The target is the ferredoxin component of carbazole 1,9a-dioxygenase from Sphingomonadales, a small electron-carrying protein.

Target sequence: MTRHRLATLDDVPETGSKAFDVDGRSVLVCRSSAGVFAIENMCSHAYALLEGGKVKGPYIFCPLHGIRFNMRDGTPNGTLTKKPIAVYETELIGDEIYADIPND

The binder is a nanobody with this starting sequence: QLQLQESGPGLVKPSETLSLTCTVSGGSVSSYYYLWGWIRQPPGKGLEWIGHIHIRGSGMYNPSLENRVTISVDTSKNQFSLKLSSVTAADTAVYYCARVSARQPDPLLSDYRGQGTLVTVSS

Here is the predicted structure of the unmutated complex.
């Protein structure tokens, strides 16, 4: 695990997401009324990017098939997949967003 | 310029394993934003998706083939491969390797495709 400074809050839509490249990974930073989250930028069902999917509360919805993922623990809803997505521990220090990213 | 080139035997005996390699130049098989896959066209028929893989995920395969198909990536050679086991005459086709965008991963709407290679399954 290595801690990365990813962005400031202004870099990410208040309700939405933006992807950041971290050492060959695409990390999706998401903002909503439930807070700031950092997740892998890949739906576990069809390997579509999650960037641009609807963000509501602690959830993001895959733009391809609408699978709901819980951004706190990565778990999907429904029957299309049981495979969770990676969720990265985040911290907001002032306006700066940090996340703990696995080493390759 | 991105280029995809299929290679492998053009003739395979029934019950054996079909093995093809795609060499990628002008791009990287390690890219997070693309999937690497295989499609085929049997004589006189339409295109059939075989499967694709992302560098950070496991493969996704056509359900009709999934028990017989493996797609793998060799990052050191910038290549990816297809193995199709227990072949029959129904597996005779032109095989194409392909790059698919992870933004819209439609199995049959690849944004780049190789020239194709005919593989004949015959005694």
């Amino acid at each position: 695990m290595t801690r990365h400074r990813l962005a400031t809050l202004d870099d990410v839509p208040e309700t939405g997401s933006k992807a950041f490249d971290v050492d060959g990974r695409s990390v999706l930073v998401c903002r909503s009324s439930a807070g700031v989250f950092a997740i892998e930028n890949m739906c576990s069902h069809a390997y579509a990017l999650l960037e641009g999917g609807k963000v509501k509360g602690p959830y993001i919805f895959c733009p391809l098939h609408g699978i709901r993922f819980n951004m706190r623990d990565g778990t999907p809803n429904g029957t299309l997949t049981k495979k969770p997505i990676a969720v990265y521990e985040t911290e907001l220090i002032g306006d700066e967003i940090y996340a703990d990213i696995p080493n390759d | 310029q991105l280029q995809l080139q299929e290679s492998g035997p053009g003739l395979v005996k029934p019950s054996e394993t079909l093995s093809l390699t795609c060499t990628v130049s002008g791009g990287s098989v390690s890219s997070y934003y693309y999937l690497w896959g295989w499609i085929r066209q049997p004589p006189g028929k339409g295109l059939e998706w075989i499967g694709h893989i992302h560098i950070r995920g496991s493969g996704m395969y056509n359900p009709s083939l999934e028990n017989r198909v493996t797609i793998s990536v060799d990052t050191s050679k910038n290549q990816f491969s297809l193995k199709l086991s227990s072949v029959t005459a129904a597996d005779t086709a032109v095989y194409y390797c392909a790059r698919v965008s992870a933004r819209q991963p439609d199995p049959l709407l690849s944004d780049y495709r190789g020239q194709g290679t005919l593989v004949t399954v015959s005694s």

Residues are numbered sequentially along each chain, not by an antibody scheme. Every structure and binding effect described here is a computed prediction, and none has been measured.

The site combines a largely hydrophobic patch (target M42, A46, Y47, A48, L49 and L64) with polar and charged residues (D21, R25, S26, N41, E51 and D104). The starting nanobody engages it with all three loops: Y32, Y33 and L35 in CDR1, H54, R56, S58 and M60 in CDR2, and A102, R103 and P105 in CDR3. Each variant is made from, and compared with, the best design so far.

The first variant is P105→M, replacing a CDR3 proline that rests against target A48 and L64. It is predicted to bind far worse than the starting design and is dropped. No reliable bound structure emerges, so the reason is an inference: a long, flexible methionine may supply neither proline's compact fit nor its restraint on the loop.

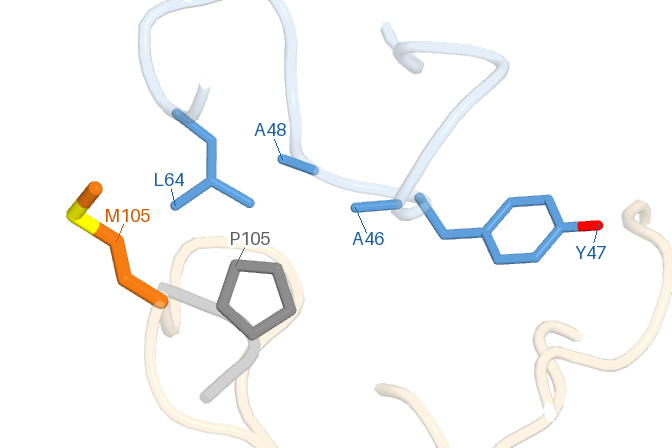
P105→M laid onto the earlier pose, with the old side chain gray, the new one orange, and target A46, Y47, A48 and L64 blue. In every panel, a dashed line is a polar contact in that particular model; the discussion ignores those that don't recur across predictions.

Y32→E/L35→F/G57→T/S58→Y spans CDR1 and CDR2. Binder Y32 lies against target R25, S26, N41, M42 and L49 and hydrogen-bonds to the N41 backbone. The others meet target Y47: L35 by packing, G57 glancingly and S58 through hydrogen bonds. With these mutations present, predicted binding is greatly diminished, and they are discarded. The binder's placement becomes uncertain. Losing the broad Y32 contact or crowding target Y47 could each be responsible.

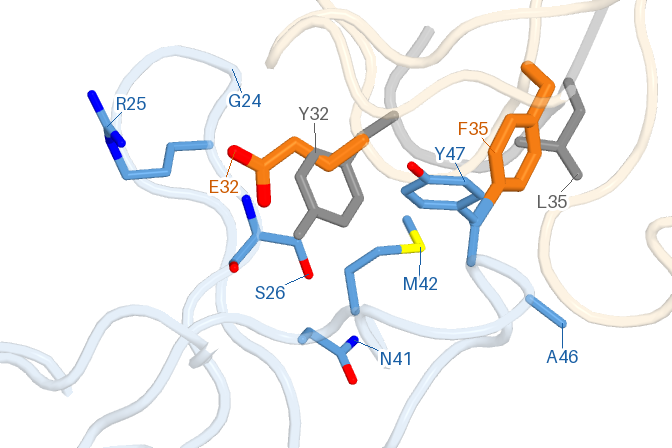
Y32→E and L35→F with target G24, R25, S26, N41, M42, A46 and Y47.

S58→P changes the CDR2 serine that hydrogen-bonds to target Y47 through both backbone and side chain. The predicted consequence is stronger binding, and P58 is carried forward. Proline keeps a backbone hydrogen bond to Y47 and binder G57 gains one, while binder Y32 loses its bond to target N41. The serine hydroxyl thus seems dispensable, and proline may help by settling the loop's backbone against Y47.

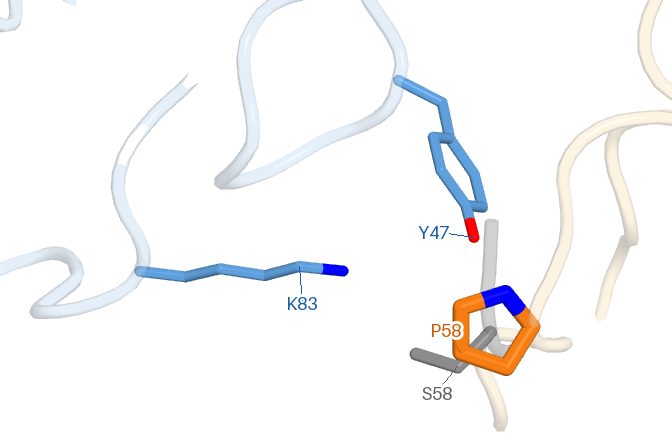
S58→P with target Y47 and K83.

I55→Y alters a CDR2 residue that makes no consistent contact with the target. Binding is expected to fall sharply, so I55 stays. The variant has no dependable docking, and the contacts do not explain the loss. Isoleucine may support the loop between binder H54 and R56, both of which touch the target.

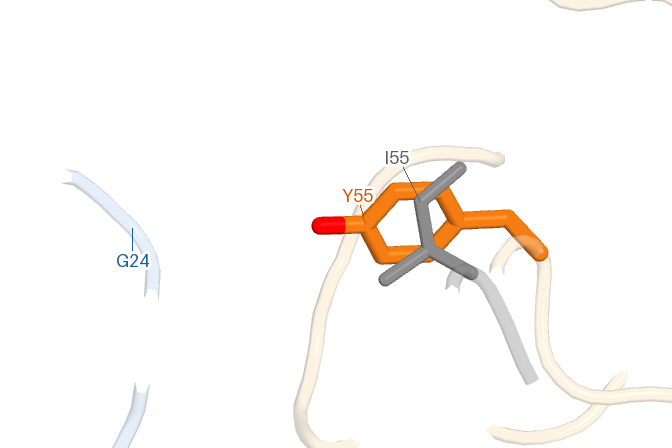
I55→Y with target G24.

In H52→L/R56→D/R103→F/P105→I, the original H52 grazes target Y47, and R56 lies against the similarly charged target R25. In CDR3, R103 touches target L49 and forms a salt bridge with E51, while P105 meets A48 and L64. As modelled, the binder holds the target much less firmly, and the set is rejected. No trustworthy complex forms. Any benefit from an acid near R25 is perhaps outweighed by removing the salt bridge and the proline.

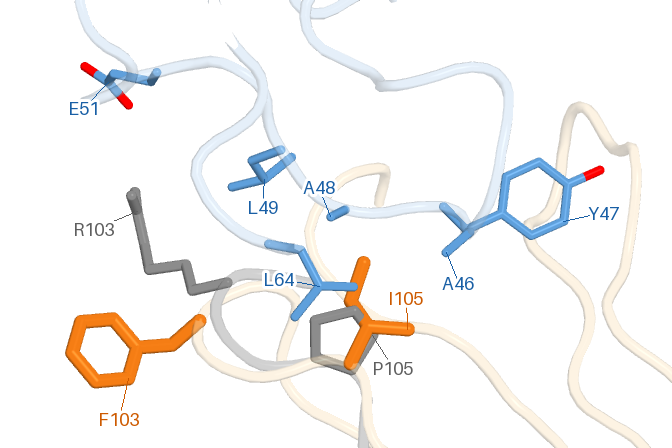
R103→F and P105→I on the earlier pose, with target A46, Y47, A48, L49, E51 and L64.

S31→N/G57→S/M60→I/P107→E changes two CDR2 contacts: G57, whose backbone hydrogen-bonds to target Y47, and M60, which lies against A46 and Y47. Binder S31 and P107 have no regular partner on the target. Where these mutations are made, computed affinity climbs, and all four join P58 in the best design so far. S57 packs against Y47 in place of the hydrogen bond, I60 keeps methionine's partners, and N31 and E107 remain unengaged. A closer fit around Y47 is plausible, though no single mutation can be credited.

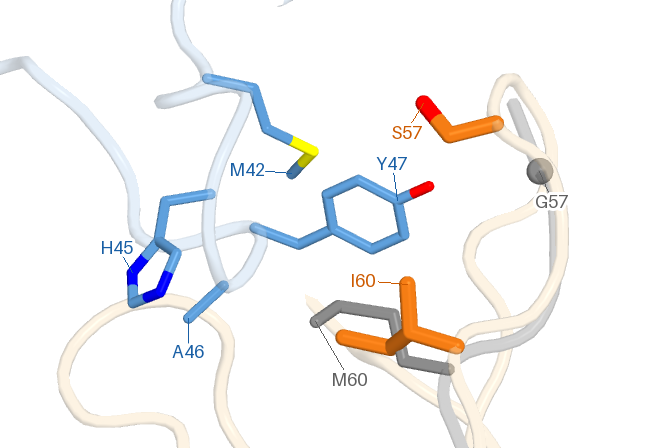
M60→I and G57→S with target M42, H45, A46 and Y47.

Y32→I/L35→Q/R56→S/A102→L reaches all three loops. Binder Y32 covers its patch around target M42, L35 touches Y47, R56 touches R25, and A102 both packs against L49 and shares a backbone hydrogen bond with it. This variant probably binds far worse, by the prediction, and is set aside. Its position on the target is unresolved. Lost aromatic surface, a polar group beside Y47 and extra bulk beside L49 are all possible causes.

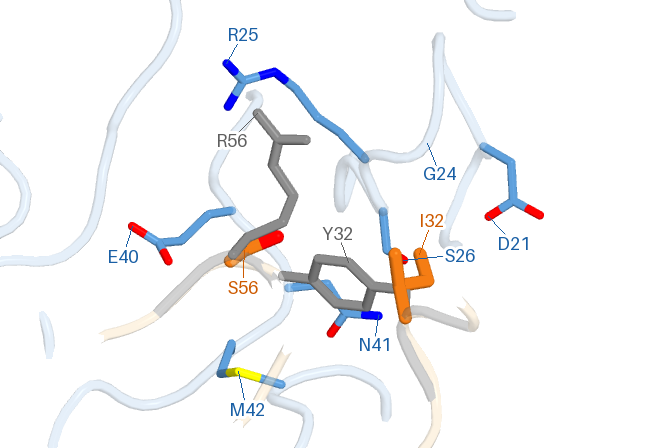
Y32→I and R56→S on the earlier pose, with target D21, R25, S26, N41 and M42.

L35→W/H52→I/H54→S/S57→L centres on target Y47, which binder L35, H54 and S57 all contact. H54 also meets target M42, and H52 brushes A46. In the presence of these mutations, modelled binding appears severely diminished, and none is kept. No clear binding mode remains. Enlarging two neighbours of Y47 while shrinking another may spoil the fit around its ring.

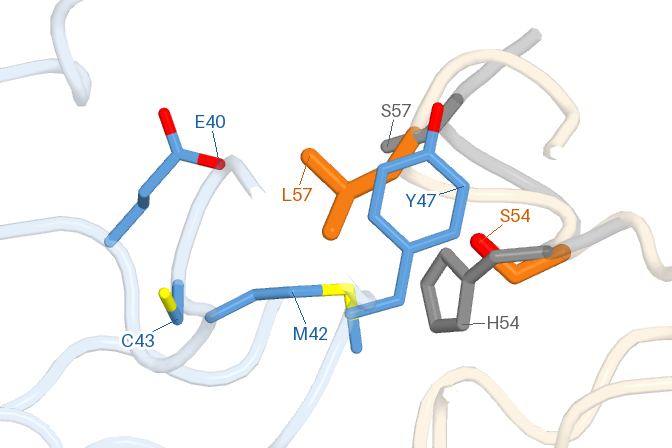
S57→L and H54→S on the earlier pose, with target E40, M42, C43 and Y47.

Y33→W/L35→I/S57→G/R103→E replaces a CDR1 tyrosine that hydrogen-bonds to target D21 and S26 and also touches L49. Binder L35 and S57 lie against target Y47, and R103 against L49. The computed result is much weaker binding, with no settled complex, and the variant is dropped. Tryptophan lacks tyrosine's hydroxyl, and glutamate could repel target E51, but these effects cannot be separated from the changes beside Y47.

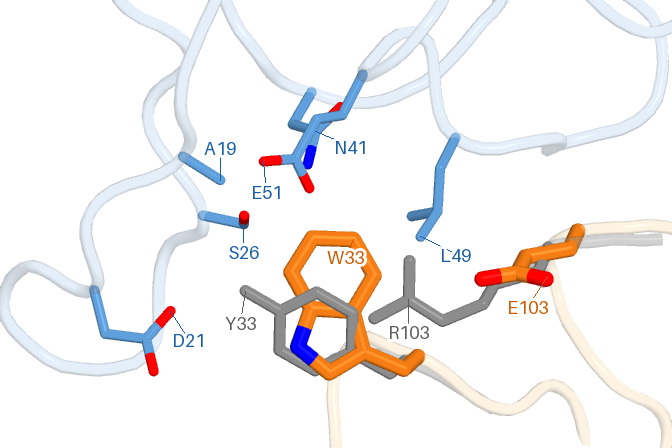
Y33→W and R103→E on the earlier pose, with target A19, D21, S26, N41, L49 and E51.

Y32→H/S57→V puts a smaller ring where tyrosine spans target R25, S26, N41, M42 and L49, and a branched side chain where serine meets Y47. Binding is expected to fall steeply, and the pair is discarded. The binder cannot be placed reliably. Histidine may cover too little of the patch, or valine may suit the CDR2 backbone poorly.

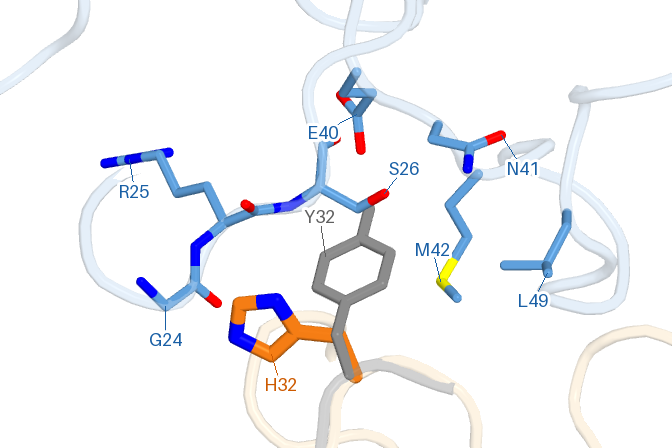
Y32→H on the earlier pose, with target R25, S26, N41, M42 and L49.

R56→K/R103→E exchanges the binder arginines that rest on target R25 and L49, respectively. With this pair, the binder's predicted hold is far looser, so both arginines stay. There is no dependable structure to inspect. Charge reversal near target E51 is a reasonable suspect, but the lysine could also contribute.

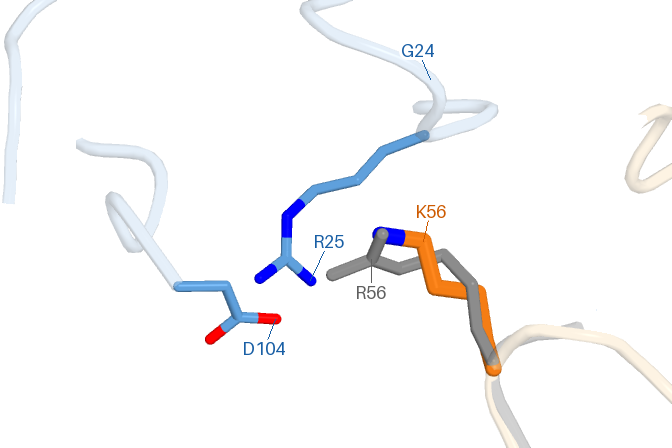
R56→K on the earlier pose, with target G24, R25 and D104.

Y32→A, made alone, removes the CDR1 ring that contacts target R25, S26, N41, M42 and L49. Predicted affinity drops a long way, and Y32 is retained. Although no convincing complex results, this variant isolates the position: the tyrosine side chain matters, probably because it bridges separate stretches of the target that a methyl group cannot reach.

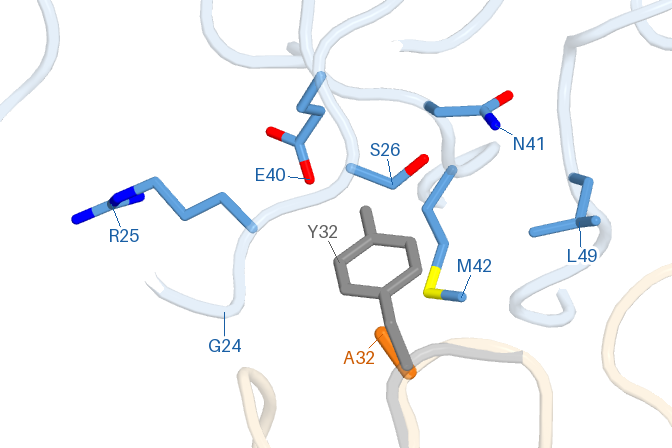
Y32→A on the earlier pose, with target R25, S26, N41, M42 and L49.

P105→L offers target A48 and L64 a larger hydrophobic partner than the proline they touch. The variant is predicted to bind much worse and is not kept. Like the methionine variant, it has no well-defined placement. Together these single mutations suggest that hydrophobicity is not enough here, and that proline's shape or backbone constraint is what counts.

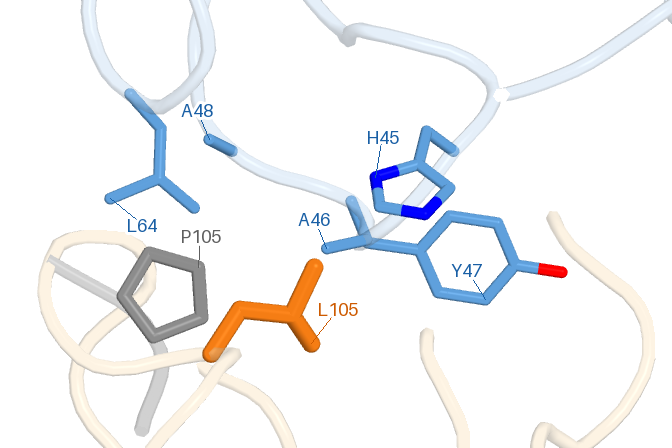
P105→L on the earlier pose, with target H45, A46, Y47, A48 and L64.

Y32→L/H52→Y/H54→L/R103→W redistributes the binder's aromatic rings. Beforehand, Y32 and H54 share target M42, H54 also meets Y47, H52 skims A46, and R103 leans on L49. With these mutations present, computed binding appears heavily reduced, and they are rejected. The docking is uncertain. The loss fits a need for tyrosine at binder position 32, though the other changes may add to it.

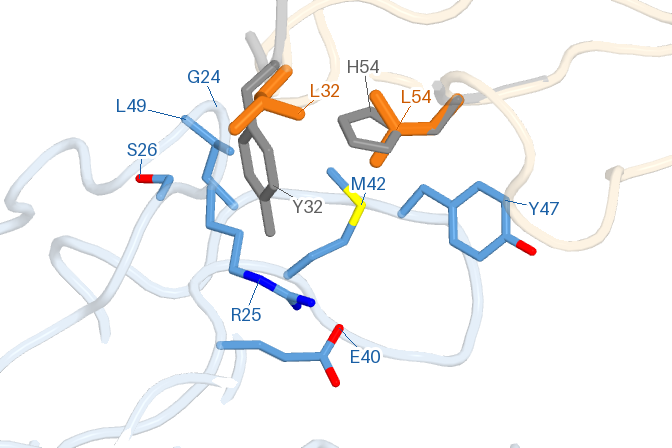
Y32→L and H54→L on the earlier pose, with target R25, S26, M42, Y47 and L49.

R56→A/A102→D trims the arginine beside target R25 and replaces the alanine that packs and pairs backbones with target L49. The predicted consequence is greatly weakened binding, and neither mutation is adopted. No reliable pose shows why. A carboxylate pressed against leucine would probably be costly, and the arginine's packing may be missed as well.

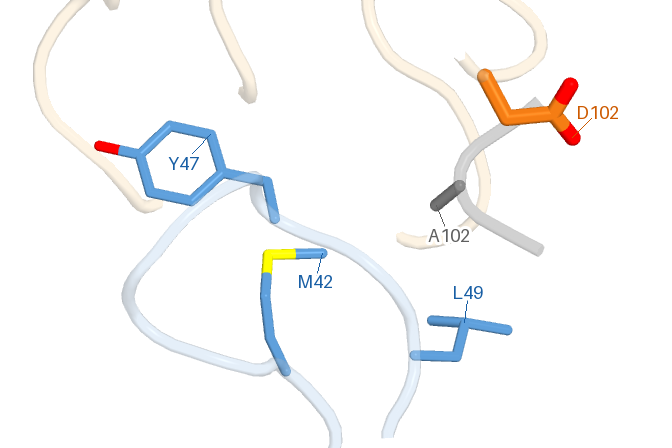
A102→D on the earlier pose, with target M42, Y47 and L49.

L35→I swaps the CDR1 leucine against target Y47 for its isomer. Binding is expected to fall substantially, so L35 stays. Isoleucine still touches Y47, which leaves the loss unexplained by contacts alone. Branching closer to the backbone may alter the fit against the ring or against the binder's own neighbouring residues.

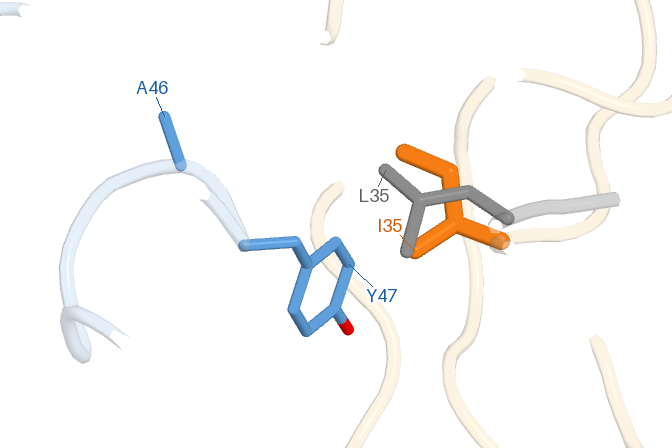
L35→I with target A46 and Y47.

R56→K, now on its own, keeps the positive charge of the CDR2 residue lying against target R25. In the prediction, the binder holds the target far less firmly, and R56 is retained. No stable placement is found. Charge alone evidently does not capture this residue's role. Arginine's flat guanidinium group can stack on another arginine despite their like charges, which may be what lysine fails to reproduce.

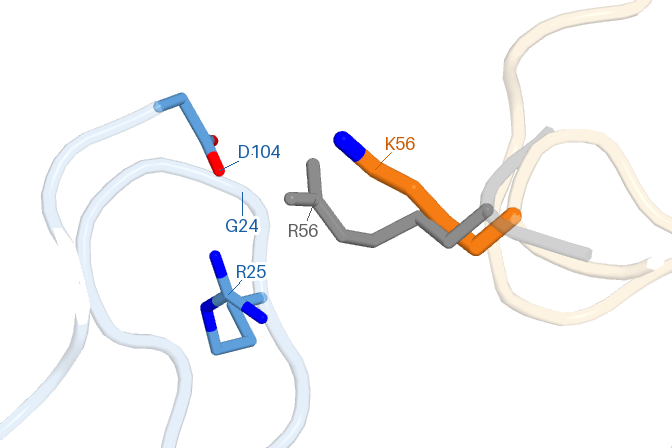
R56→K with target G24, R25 and D104.

S57→R/P58→G changes adjacent CDR2 residues at target Y47, where the serine packs and the proline makes a backbone hydrogen bond. Where both are made, predicted affinity climbs, and the pair is kept. R57 lies against target E40, M42, S44 and Y47, forming a salt bridge with E40 and a backbone hydrogen bond to Y47. G58 only grazes Y47, and binder I60 loses its contact with target A46. Arginine's reach plausibly outweighs those losses, and glycine may let the loop accommodate it, but neither mutation is tested alone.

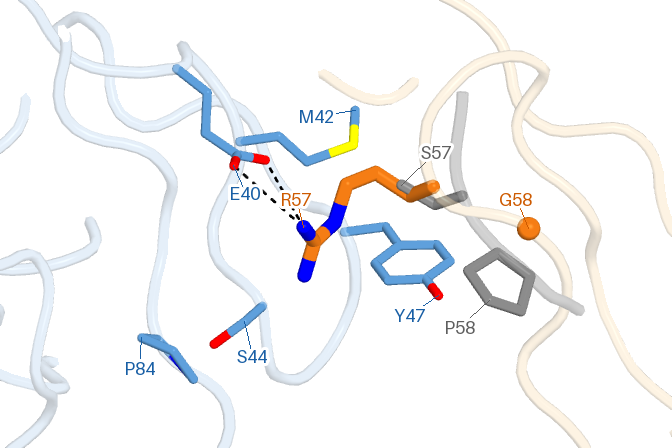
S57→R and P58→G with target E40, M42, S44, Y47 and P84.

This variant is the best design overall. It carries S31→N/G57→R/S58→G/M60→I/P107→E relative to the start, is predicted to bind far better, and has a confidently modelled interface.

Final sequence: QLQLQESGPGLVKPSETLSLTCTVSGGSVSNYYYLWGWIRQPPGKGLEWIGHIHIRRGGIYNPSLENRVTISVDTSKNQFSLKLSSVTAADTAVYYCARVSARQPDELLSDYRGQGTLVTVSS

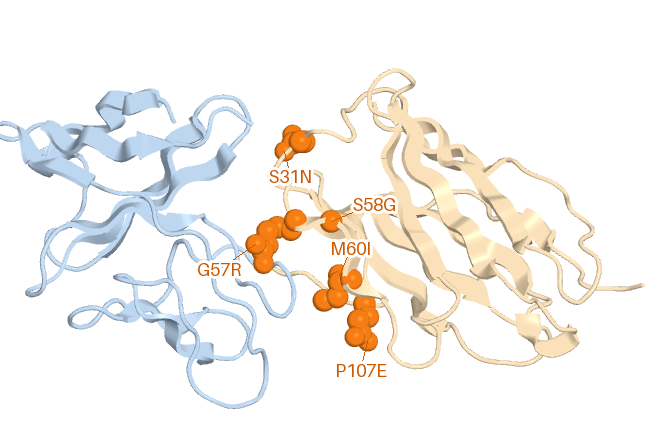
The whole final complex, with the target pale blue, the binder pale orange, and side chains that differ from the start as orange spheres.

The predictions favor a binder that surrounds target Y47, M42 and L49 with closely fitting side chains and meets the nearby acids with arginines. In CDR1, that means tyrosine at 32 for broad packing and leucine at 35 against target Y47, both supported by single mutations, along with Y33 to hydrogen-bond with target D21 and S26. In CDR3, it means a small A102 paired with the target L49 backbone, R103 reaching target E51, and proline at 105 against target A48 and L64. The case for Y33, A102 and R103, as for H54 against target M42 and Y47, rests on contacts and combined mutations only.

CDR2 offers the most room for predicted gains, since every improvement includes a change at 57, 58 or 60. The favored combination is R57 bridging to target E40 and bonding through its backbone to Y47, with glycine at 58 and a hydrophobic isoleucine at 60. Nearby, the predictions favor keeping I55, despite its lack of steady contact, and R56, which in the final design lies against target R25 and hydrogen-bonds to the D104 backbone. They argue against shrinking Y32 or replacing P105 and, less certainly, against acids at binder positions 102 and 103. Even conservative swaps call for caution, since L35→I and R56→K each bring a large predicted loss.